Nanobody designs against thioredoxin

The target was thioredoxin: MGATKQTTDATFEQDVLKNDKPVLVDFWAPWCGPCKAVAPILDEIAQQYDGIEVIKLNTDENPMTSAKYGITGIPTLNVYVNGEVVKTLVGALPKPKLVRELQDYLA

The starting nanobody, numbered sequentially along its chain, was: DVQLVESGGGLVQPGGSLRLSCAASESTSDFILNAWYRQGPGEQRELVAVITHSGKTAYADSVKGRFTISRDNAKNMVYLLMSNLRPEDTAVYYCNRGARQPWGQGTQVTVSS

Backbone model:
């Protein structure tokens, strides 16, 4: 079963802001090589840790949300808790570093 | 830092048209998106139009069918063509790469008879 989901400008509020778990949102685009490199790492994290939802948002298809959250570089990973951004990571990080940066939200 | 400078505002009658320009100090083809925002008297700044890296566009409902965002990456320019203007379109218009970037001075558009 796929462990990550996709969201859109129309569904972001329900999928992310009203989620009662922490949500890691991966802002990505099809033309972004580093975004594709990080995708399998995010799949692994989603499978290994039930305490966080991992959701992807395609910036080319969902311009309104991307503009709202000031996404100027991709990949960008935002962690949302109770509808608020509590952490932002920019760039494709190796899995050990990414898990370390996210550890407060994984349990 | 990328500098974004808005221009092209002015006074226009209802039903009129106006083209706003946004000059970028760096290549616009490297941006994930370019967007226009506006802030009317006593209002919060609102997103008006967005163009993505691949050229896909989106608009606030209040301006759909009347406004067109476009860009010229060879000239590092972003444009907002505003048609069939209404008094409620009166605002200071800003271009930006996203809501988190420093805001420029903007360009005033006033729609009044």
């Amino acid at each position: 079963m796929g462990a990550t989901k996709q969201t859109t400008d129309a569904t972001f509020e329900q999928d992310v802001l009203k989620n009662d778990k922490p949500v890691l949102v991966d802002f990505w685009a099809p033309w972004c090589g580093p975004c594709k490199a990080v995708a399998p790492i995010l799949d692994e994290i989603a499978q290994q840790y039930d305490g966080i939802e991992v959701i992807k948002l395609n910036t080319d298809e969902n311009p309104m949300t991307s503009a709202k959250y000031g996404i100027t570089g991709i990949p960008t990973l935002n962690v949302y808790v109770n509808g608020e951004v509590v952490k932002t990571l920019v760039g494709a990080l190796p899995k050990p570093k990414l898990v370390r940066e996210l550890q407060d939200y994984l349990a | 830092d990328v500098q974004l400078v808005e221009s092209g505002g002015g006074l226009v009658q209802p039903g009129g048209s106006l083209r706003l320009s946004c000059a970028a100090s760096e290549s616009t083809s490297d941006f994930i998106l370019n967007a226009w925002y506006r802030q009317g008297p006593g209002e919060q700044r609102e997103l008006v139009a967005v163009i993505t890296h691949s050229g896909k566009t989106a608009y606030a409902d209040s301006v759909k069918g009347r406004f067109t965002i476009s860009r010229d990456n060879a000239k590092n320019m972003v444009y907002l063509l505003m048609s069939n203007l209404r008094p409620e379109d009166t605002a200071v218009y800003y271009c930006n790469r996203g809501a988190r970037q420093p805001w420029g001075q903007g360009t005033q558009v006033t729609v009044s008879s």

None of these binders was made or assayed, and all structures and binding effects are predictions.

With L33V/T52Y, the binder's predicted hold on the target loosened greatly relative to the starting design, the first incumbent. Leu33 in CDR1 had rested on the target's helical Ser66 and Ala67, and Thr52 in CDR2 on its Asp60 and Pro63. The mutant could not be placed reliably. Valine may have been too short, or tyrosine too bulky.

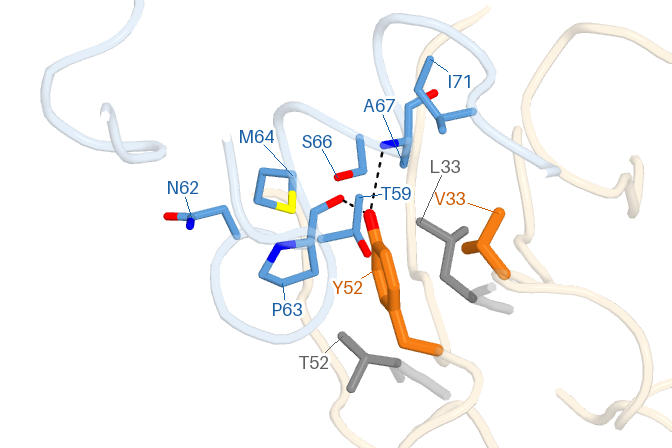
L33V/T52Y near target Pro63, Ser66 and Ala67, with old side chains in gray, new ones in orange and target residues in blue. Throughout, dashed lines are the polar contacts of just the one model drawn; some don't hold up in repeat predictions, and the text doesn't count them.

The S54R/K56R mutant was predicted to bind more loosely than the incumbent. In CDR2, Arg56 preserved lysine's salt bridge to target Glu61, while Arg54 only grazed target Trp31 and Asp60. Binder Gly98 gained a backbone hydrogen bond to target Gly70, but binder Ile32 and Thr52 lost contact with target Gly73 and Asp60, respectively.

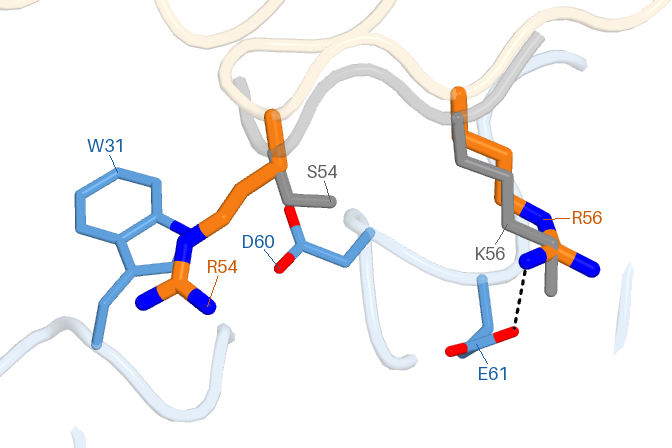
S54R/K56R near target Trp31, Asp60 and Glu61.

When H53W/A58Y was tried, modelled binding dropped sharply. Both positions lie in CDR2. Trp53 still lay against target Trp31 but lacked histidine's hydrogen bond to it. Tyr58 kept alanine's contacts with target Pro63 and Met64 and added a hydrogen bond to the Glu61 backbone. Binder Ile32 again left target Gly73, so the larger rings may have disturbed the fit.

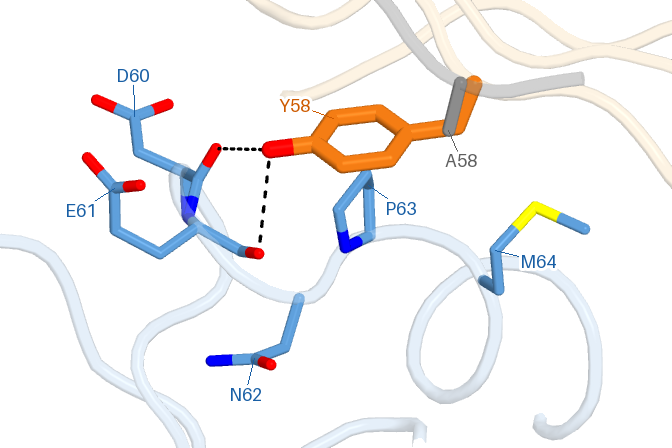
A58Y beside target Glu61, Pro63 and Met64.

For this binder, I32L/L33S/S54G/G98L severely hindered predicted binding. In CDR1, Leu32 stayed on the target's Ile71–Ile74 loop, exchanging Gly73 for Trp31. Gly54, like serine, only brushed target Asp60, and Leu98 in CDR3 reached target Ala67 and Ile71. Small, polar Ser33 gave up leucine's contacts with the helix, a plausible source of the loss.

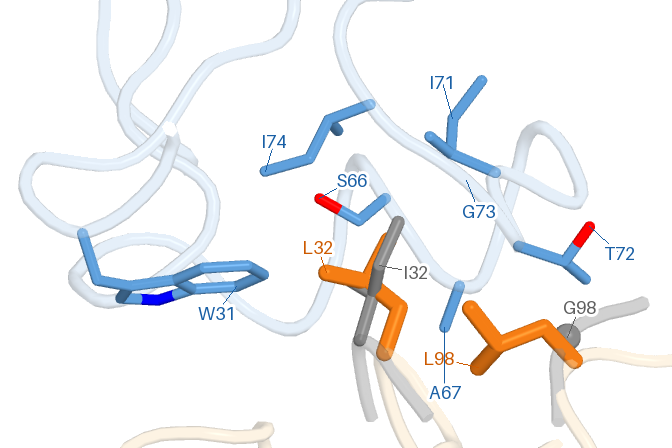
I32L/G98L near target Trp31, Ala67 and the Ile71–Ile74 loop.

Under L33P/R97G/G98I/A99F, computed affinity fell steeply. The binder shifted, and neither Pro33 nor Gly97 kept a steady contact. CDR3, previously only skimming the target, put Ile98 on target Pro63 and Phe99 on Trp31, Thr72, Gly73 and Ile74. Binder Ile32 lost those same Thr72–Ile74 contacts, suggesting that phenylalanine had displaced it.

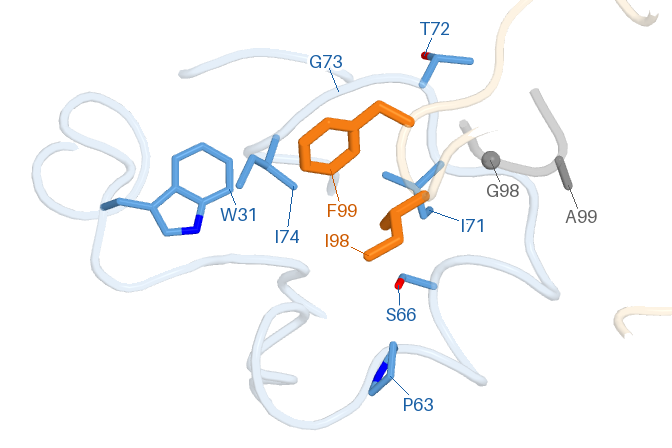
G98I/A99F near target Trp31, Pro63 and Thr72–Ile74, with the old binder laid onto the new pose.

With S54R/R100K, the predicted grip weakened. Arg54 lay against target Asp60, which serine had only brushed, but formed no salt bridge. Lys100 in CDR3 grazed target Tyr69 and Gly70, where arginine had made no steady contact, and binder Ile32 lost target Gly73. As before, a positive charge near Asp60 was not enough.

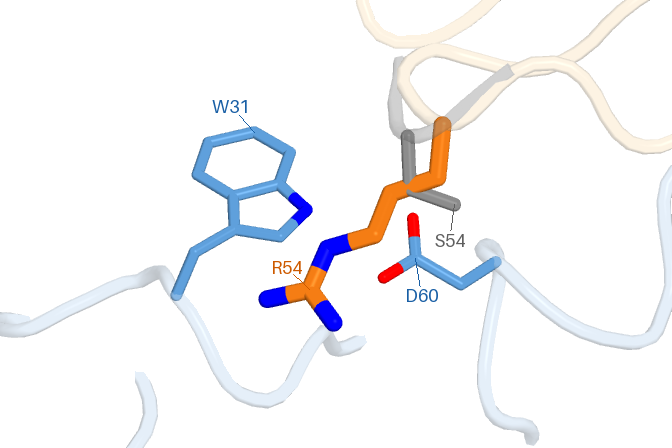
S54R near target Trp31 and Asp60.

The V50Y/G98A mutant was modelled as a far looser binder than the incumbent. Val50 in CDR2 had sat on target Pro63, and Gly98 just within reach of target Ala67 and Gly70. No dependable complex emerged. Tyrosine may not fit where valine met the helix, although the alanine could also have contributed.

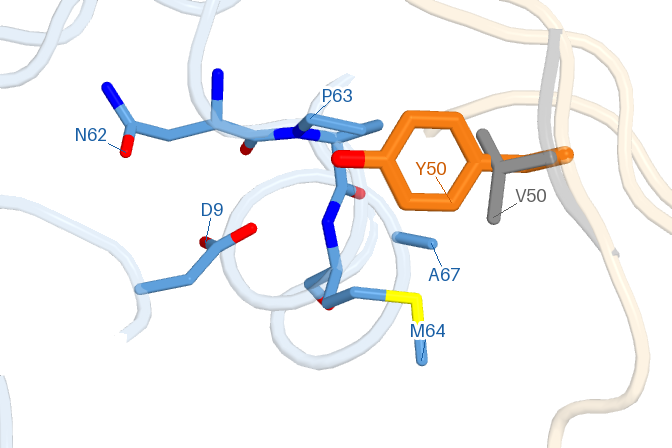
V50Y near target Pro63, Met64 and Ala67, with the mutant laid onto the earlier design's pose.

On trying I32L/K56S/A99V/Q101E, predicted binding dropped. Leu32 exchanged target Gly73 for Trp31 and Thr59. Ser56 replaced the salt bridge to target Glu61 with a hydrogen bond to the Asp60 backbone. In CDR3, Val99 settled on target Gly70, while Glu101, like glutamine, made no steady contact. These exchanges did not single out a cause.

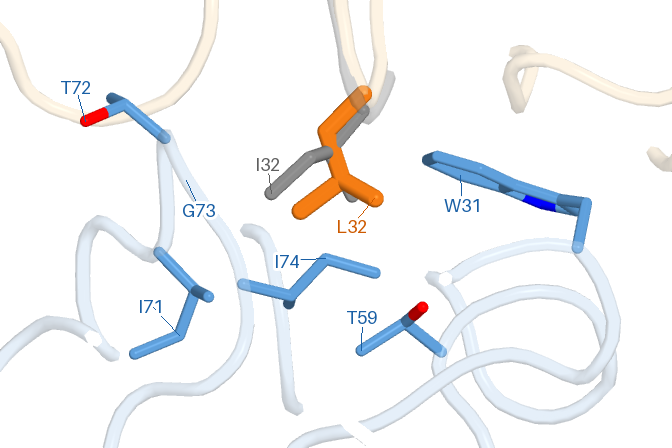
I32L among target Trp31, Thr59 and the Ile71–Ile74 loop.

The combination T52V/S54K/R97I/G98Y also hindered binding in the model. Val52 kept threonine's contacts with target Asp60 and Pro63, and Lys54 leaned on Asp60 without a salt bridge. Ile97 and Tyr98 only grazed target Thr72, so the added hydrophobic surface in CDR3 apparently found little to cover.

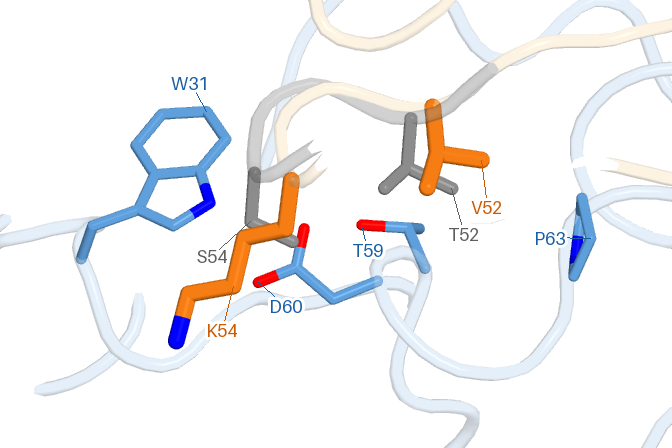
T52V/S54K near target Asp60 and Pro63.

Under K56G/A99W, expected affinity went down. Gly56 surrendered lysine's contact and salt bridge with target Glu61, though binder Ser54 gained a hydrogen bond to target Asp60. Trp99 merely brushed target Thr72, in place of alanine's light touch on Ala67 and Gly70. The large ring seemingly offered little to offset the loss at position 56.

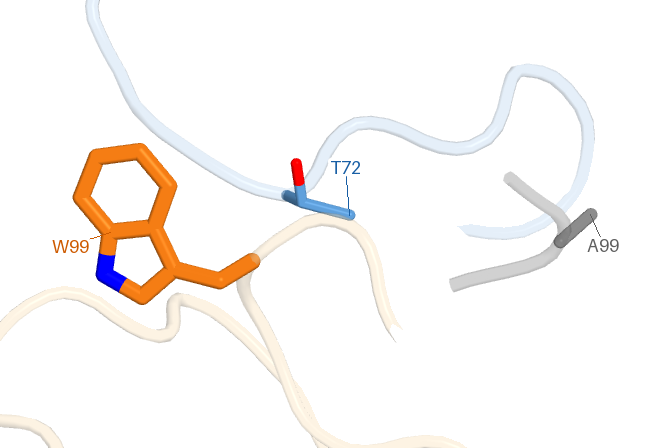
A99W near target Thr72, with the old binder laid onto the new pose.

With T52I/H53K, the modelled hold loosened greatly. Ile52 met target Asp60 and Pro63 as threonine had, and Lys53 stayed against target Trp31 without histidine's hydrogen bond. The loss of that bond and of threonine's hydroxyl may have mattered, but such similar contacts did not explain so large a fall.

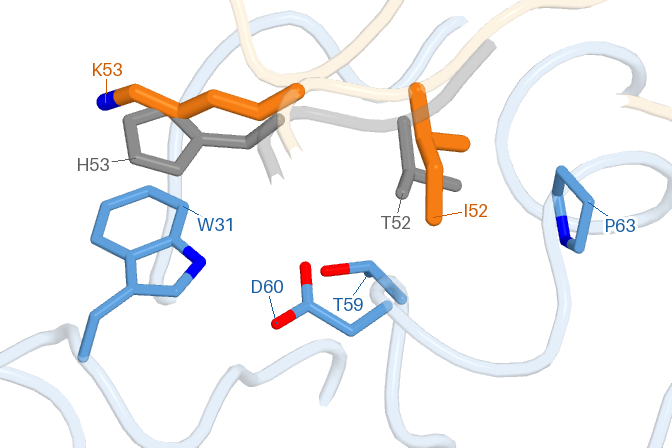
T52I/H53K near target Trp31, Asp60 and Pro63.

The S54V/A99P mutant was predicted to bind more tightly and became the incumbent. Val54 rested on target Asp60 and Pro99 on target Gly70, where serine and alanine had made only glancing contact. Compact side chains may have filled these margins without disturbing their neighbours, and proline may have stiffened CDR3. Neither mutation was tried alone.

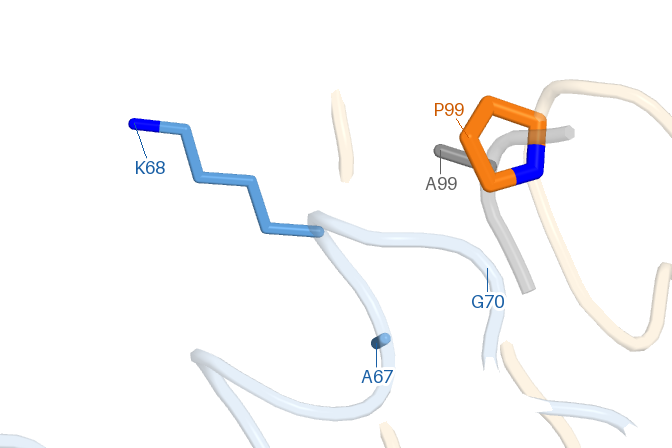
A99P beside target Ala67, Lys68 and Gly70.

When N34V/A58G was tried, computed binding rose, and both mutations were carried forward. Position 34 in CDR1 made no steady contact before or after, and Gly58 drew back from target Pro63 and Met64. Binder Val50 gained target Met64, and binder Arg100 a hydrogen bond to the target's Gly70 backbone, while binder Lys56 lost its salt bridge and hydrogen bond to target Glu61. Removing alanine's methyl may have let the binder settle on the helix, or Val34 may have acted through the fold.

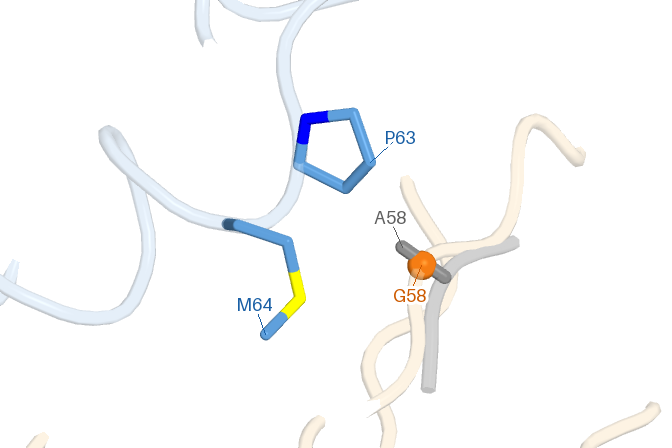
A58G beside target Pro63 and Met64.

For this incumbent, L33T/V50L/K56G/R97K greatly hindered predicted binding. Leu33 and Val50 had together covered target Pro63, Met64, Ser66 and Ala67, Lys56 had touched Glu61 and Pro63, and Arg97 had skimmed Ile71 and Thr72. The mutant had no trustworthy placement, perhaps because both of those hydrophobic contacts with the helix were reshaped at once.

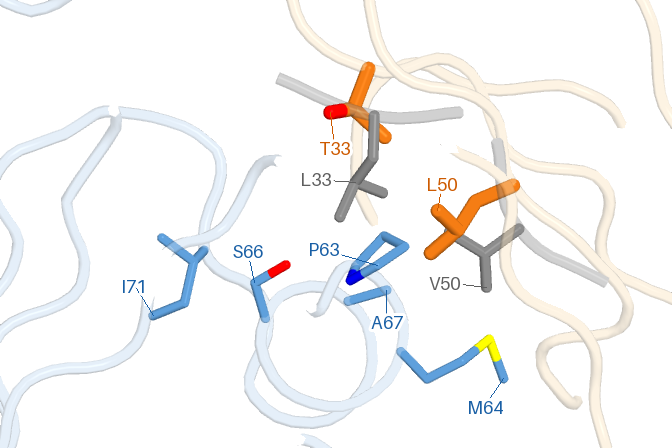
L33T/V50L beside target Pro63, Met64, Ser66 and Ala67.

Under S29T/Q101E, predicted affinity held about steady, and the incumbent stayed. Position 29 in CDR1 remained out of steady contact. Glu101 lay against target Thr72, as the similarly shaped glutamine by then did. Binder Arg100 lost its hydrogen bond to target Gly70, which suggested that this bond was dispensable.

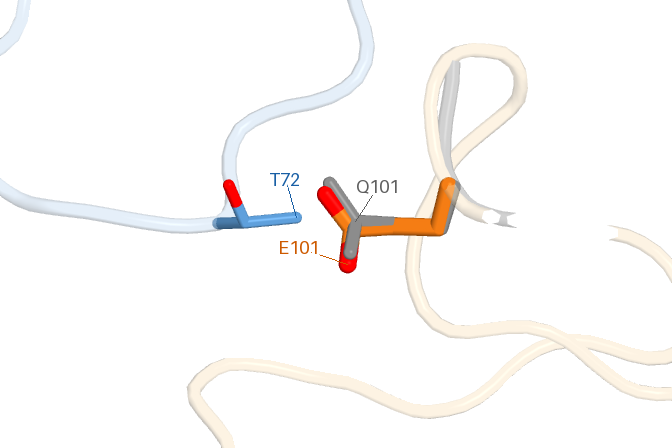
Q101E beside target Thr72.

With F31L/I32L/H53K/K56S, the predicted hold tightened, making this mutant the incumbent. Binder position 31 made no steady contact either way. Leu32 traded target Gly73 for Ile71, keeping Trp31, Thr72 and Ile74. Lys53 lay against target Trp31, to which histidine had by then no hydrogen bond to lose. Ser56 left target Glu61 and Pro63 and bonded to the Asp60 backbone, while binder Thr52 lost its contact and hydrogen bond with Asp60, and binder Arg100 its bond to target Gly70. I32L, H53K and K56S had each appeared in weaker mutants, so their value probably depended on the surrounding sequence.

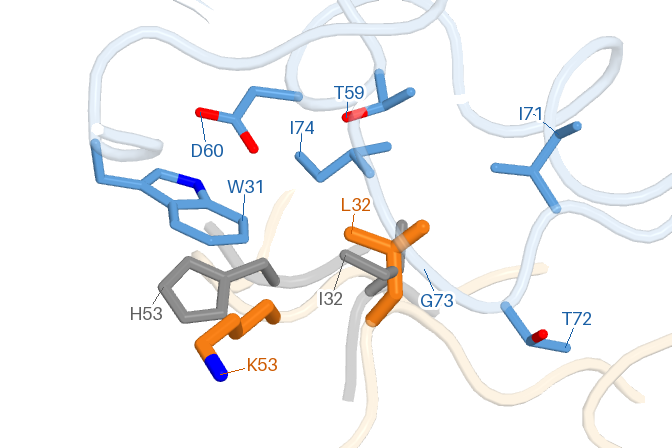
I32L/H53K near target Trp31, Asp60 and the Ile71–Ile74 loop.

The L32R/L33M/V50A/G58E mutant was computed to be a much looser binder than the incumbent, and it could not be positioned with confidence. It put charges where Leu32 had met target Trp31, Ile71 and Ile74 and where Gly58 had skimmed Pro63 and Met64. It also altered both Leu33 and Val50 against the helix. Charges probably suited these nonpolar surfaces poorly, though no mutation was isolated.

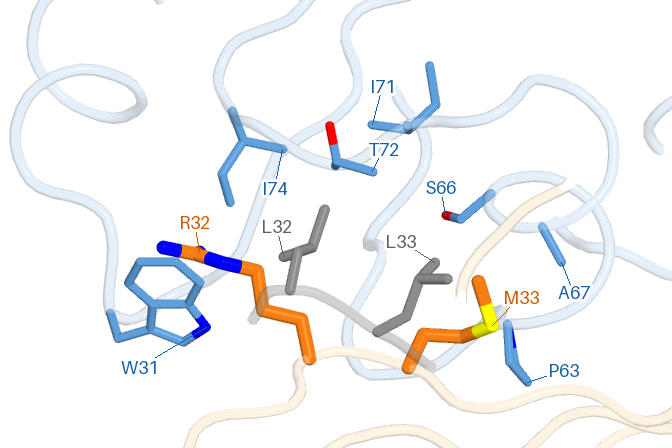
L32R/L33M near target Trp31, Ser66, Ala67, Ile71 and Ile74.

On trying L33F/V54Y, modelled binding dropped sharply. Phe33 kept target Ala67 but lost Ser66, and Tyr54 moved from valine's place on target Asp60 to Trp31. Binder Arg100 regained its hydrogen bond to target Gly70. Rigid rings may have fitted less well than the branched side chains they replaced.

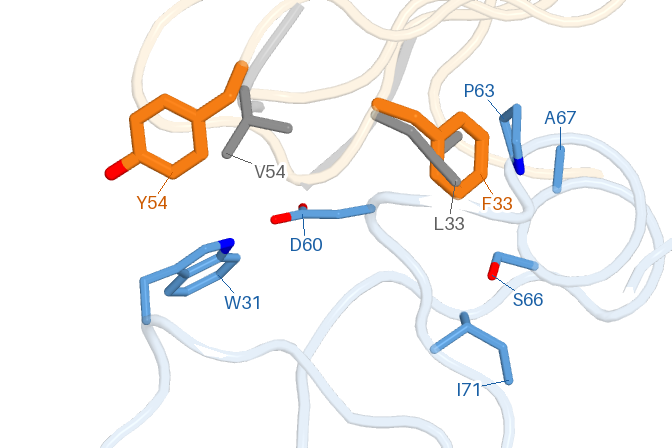
L33F/V54Y near target Trp31, Asp60, Ser66 and Ala67.

The pair K53R/G58P severely hindered predicted binding. Lys53 had lain against target Trp31 and Gly58 close to Pro63 and Met64, but the mutant gave no reliable complex. Proline may have distorted the backbone or crowded the helix, although a role for the arginine could not be excluded.

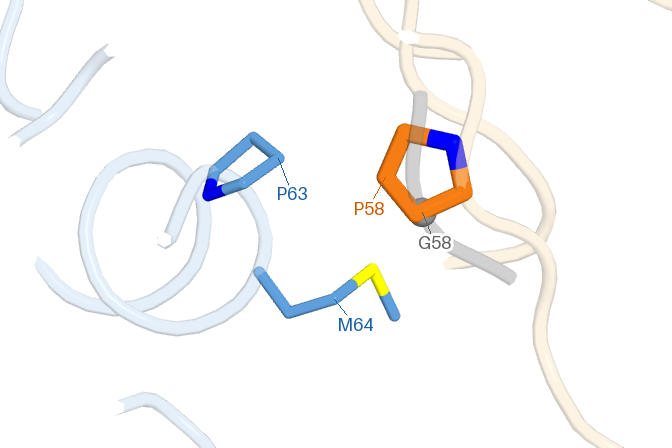
G58P beside target Pro63 and Met64.

The best design carried F31L/I32L/N34V/H53K/S54V/K56S/A58G/A99P. It was predicted to bind far better than the start, with a confidently modelled interface. Its sequence was: DVQLVESGGGLVQPGGSLRLSCAASESTSDLLLVAWYRQGPGEQRELVAVITKVGSTGYADSVKGRFTISRDNAKNMVYLLMSNLRPEDTAVYYCNRGPRQPWGQGTQVTVSS

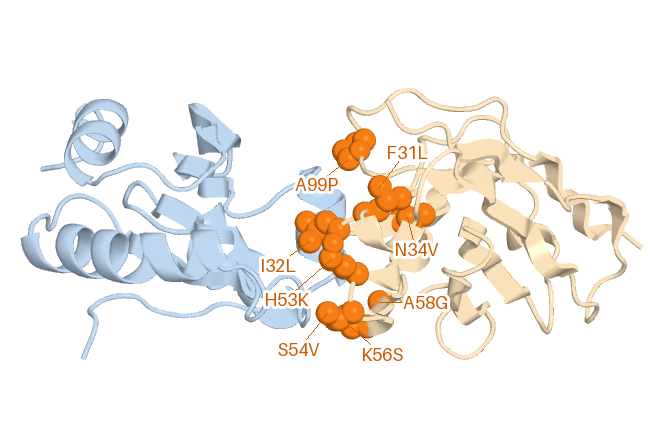
The final complex, with the target in pale blue, the binder in pale orange and side chains that differ from the start as orange spheres.

Overall, the predictions favored aliphatic side chains on two target surfaces. On the helix, binder Leu33 covered Ser66 and Ala67, Val50 covered Pro63, Met64 and Ala67, and the never-mutated framework Leu47 met Met64 and Ala67. Every mutant that changed position 33 or 50 fared far worse, though always with other mutations present. On the loops, binder position 32 suited leucine or isoleucine against target Ile71, Thr72 and Ile74, with leucine also reaching Trp31.

Around these, the predictions favored mostly compact binder residues: Thr52 on target Pro63, Val54 on Asp60, Ser56 bonded to the Asp60 backbone, Gly58 beside Pro63 and Met64, and Pro99 on Gly70. Binder Lys53 lay against target Trp31, while Arg97 and Gln101 met Thr72 and Arg100 bonded to the Tyr69 backbone. The salt bridge to target Glu61 was not required. The changes to avoid, judged only in combination, were aromatic rings at binder positions 33, 50, 52, 54, 58, 98 and 99, charges at 32, 54 and 58, and proline at 33 and 58.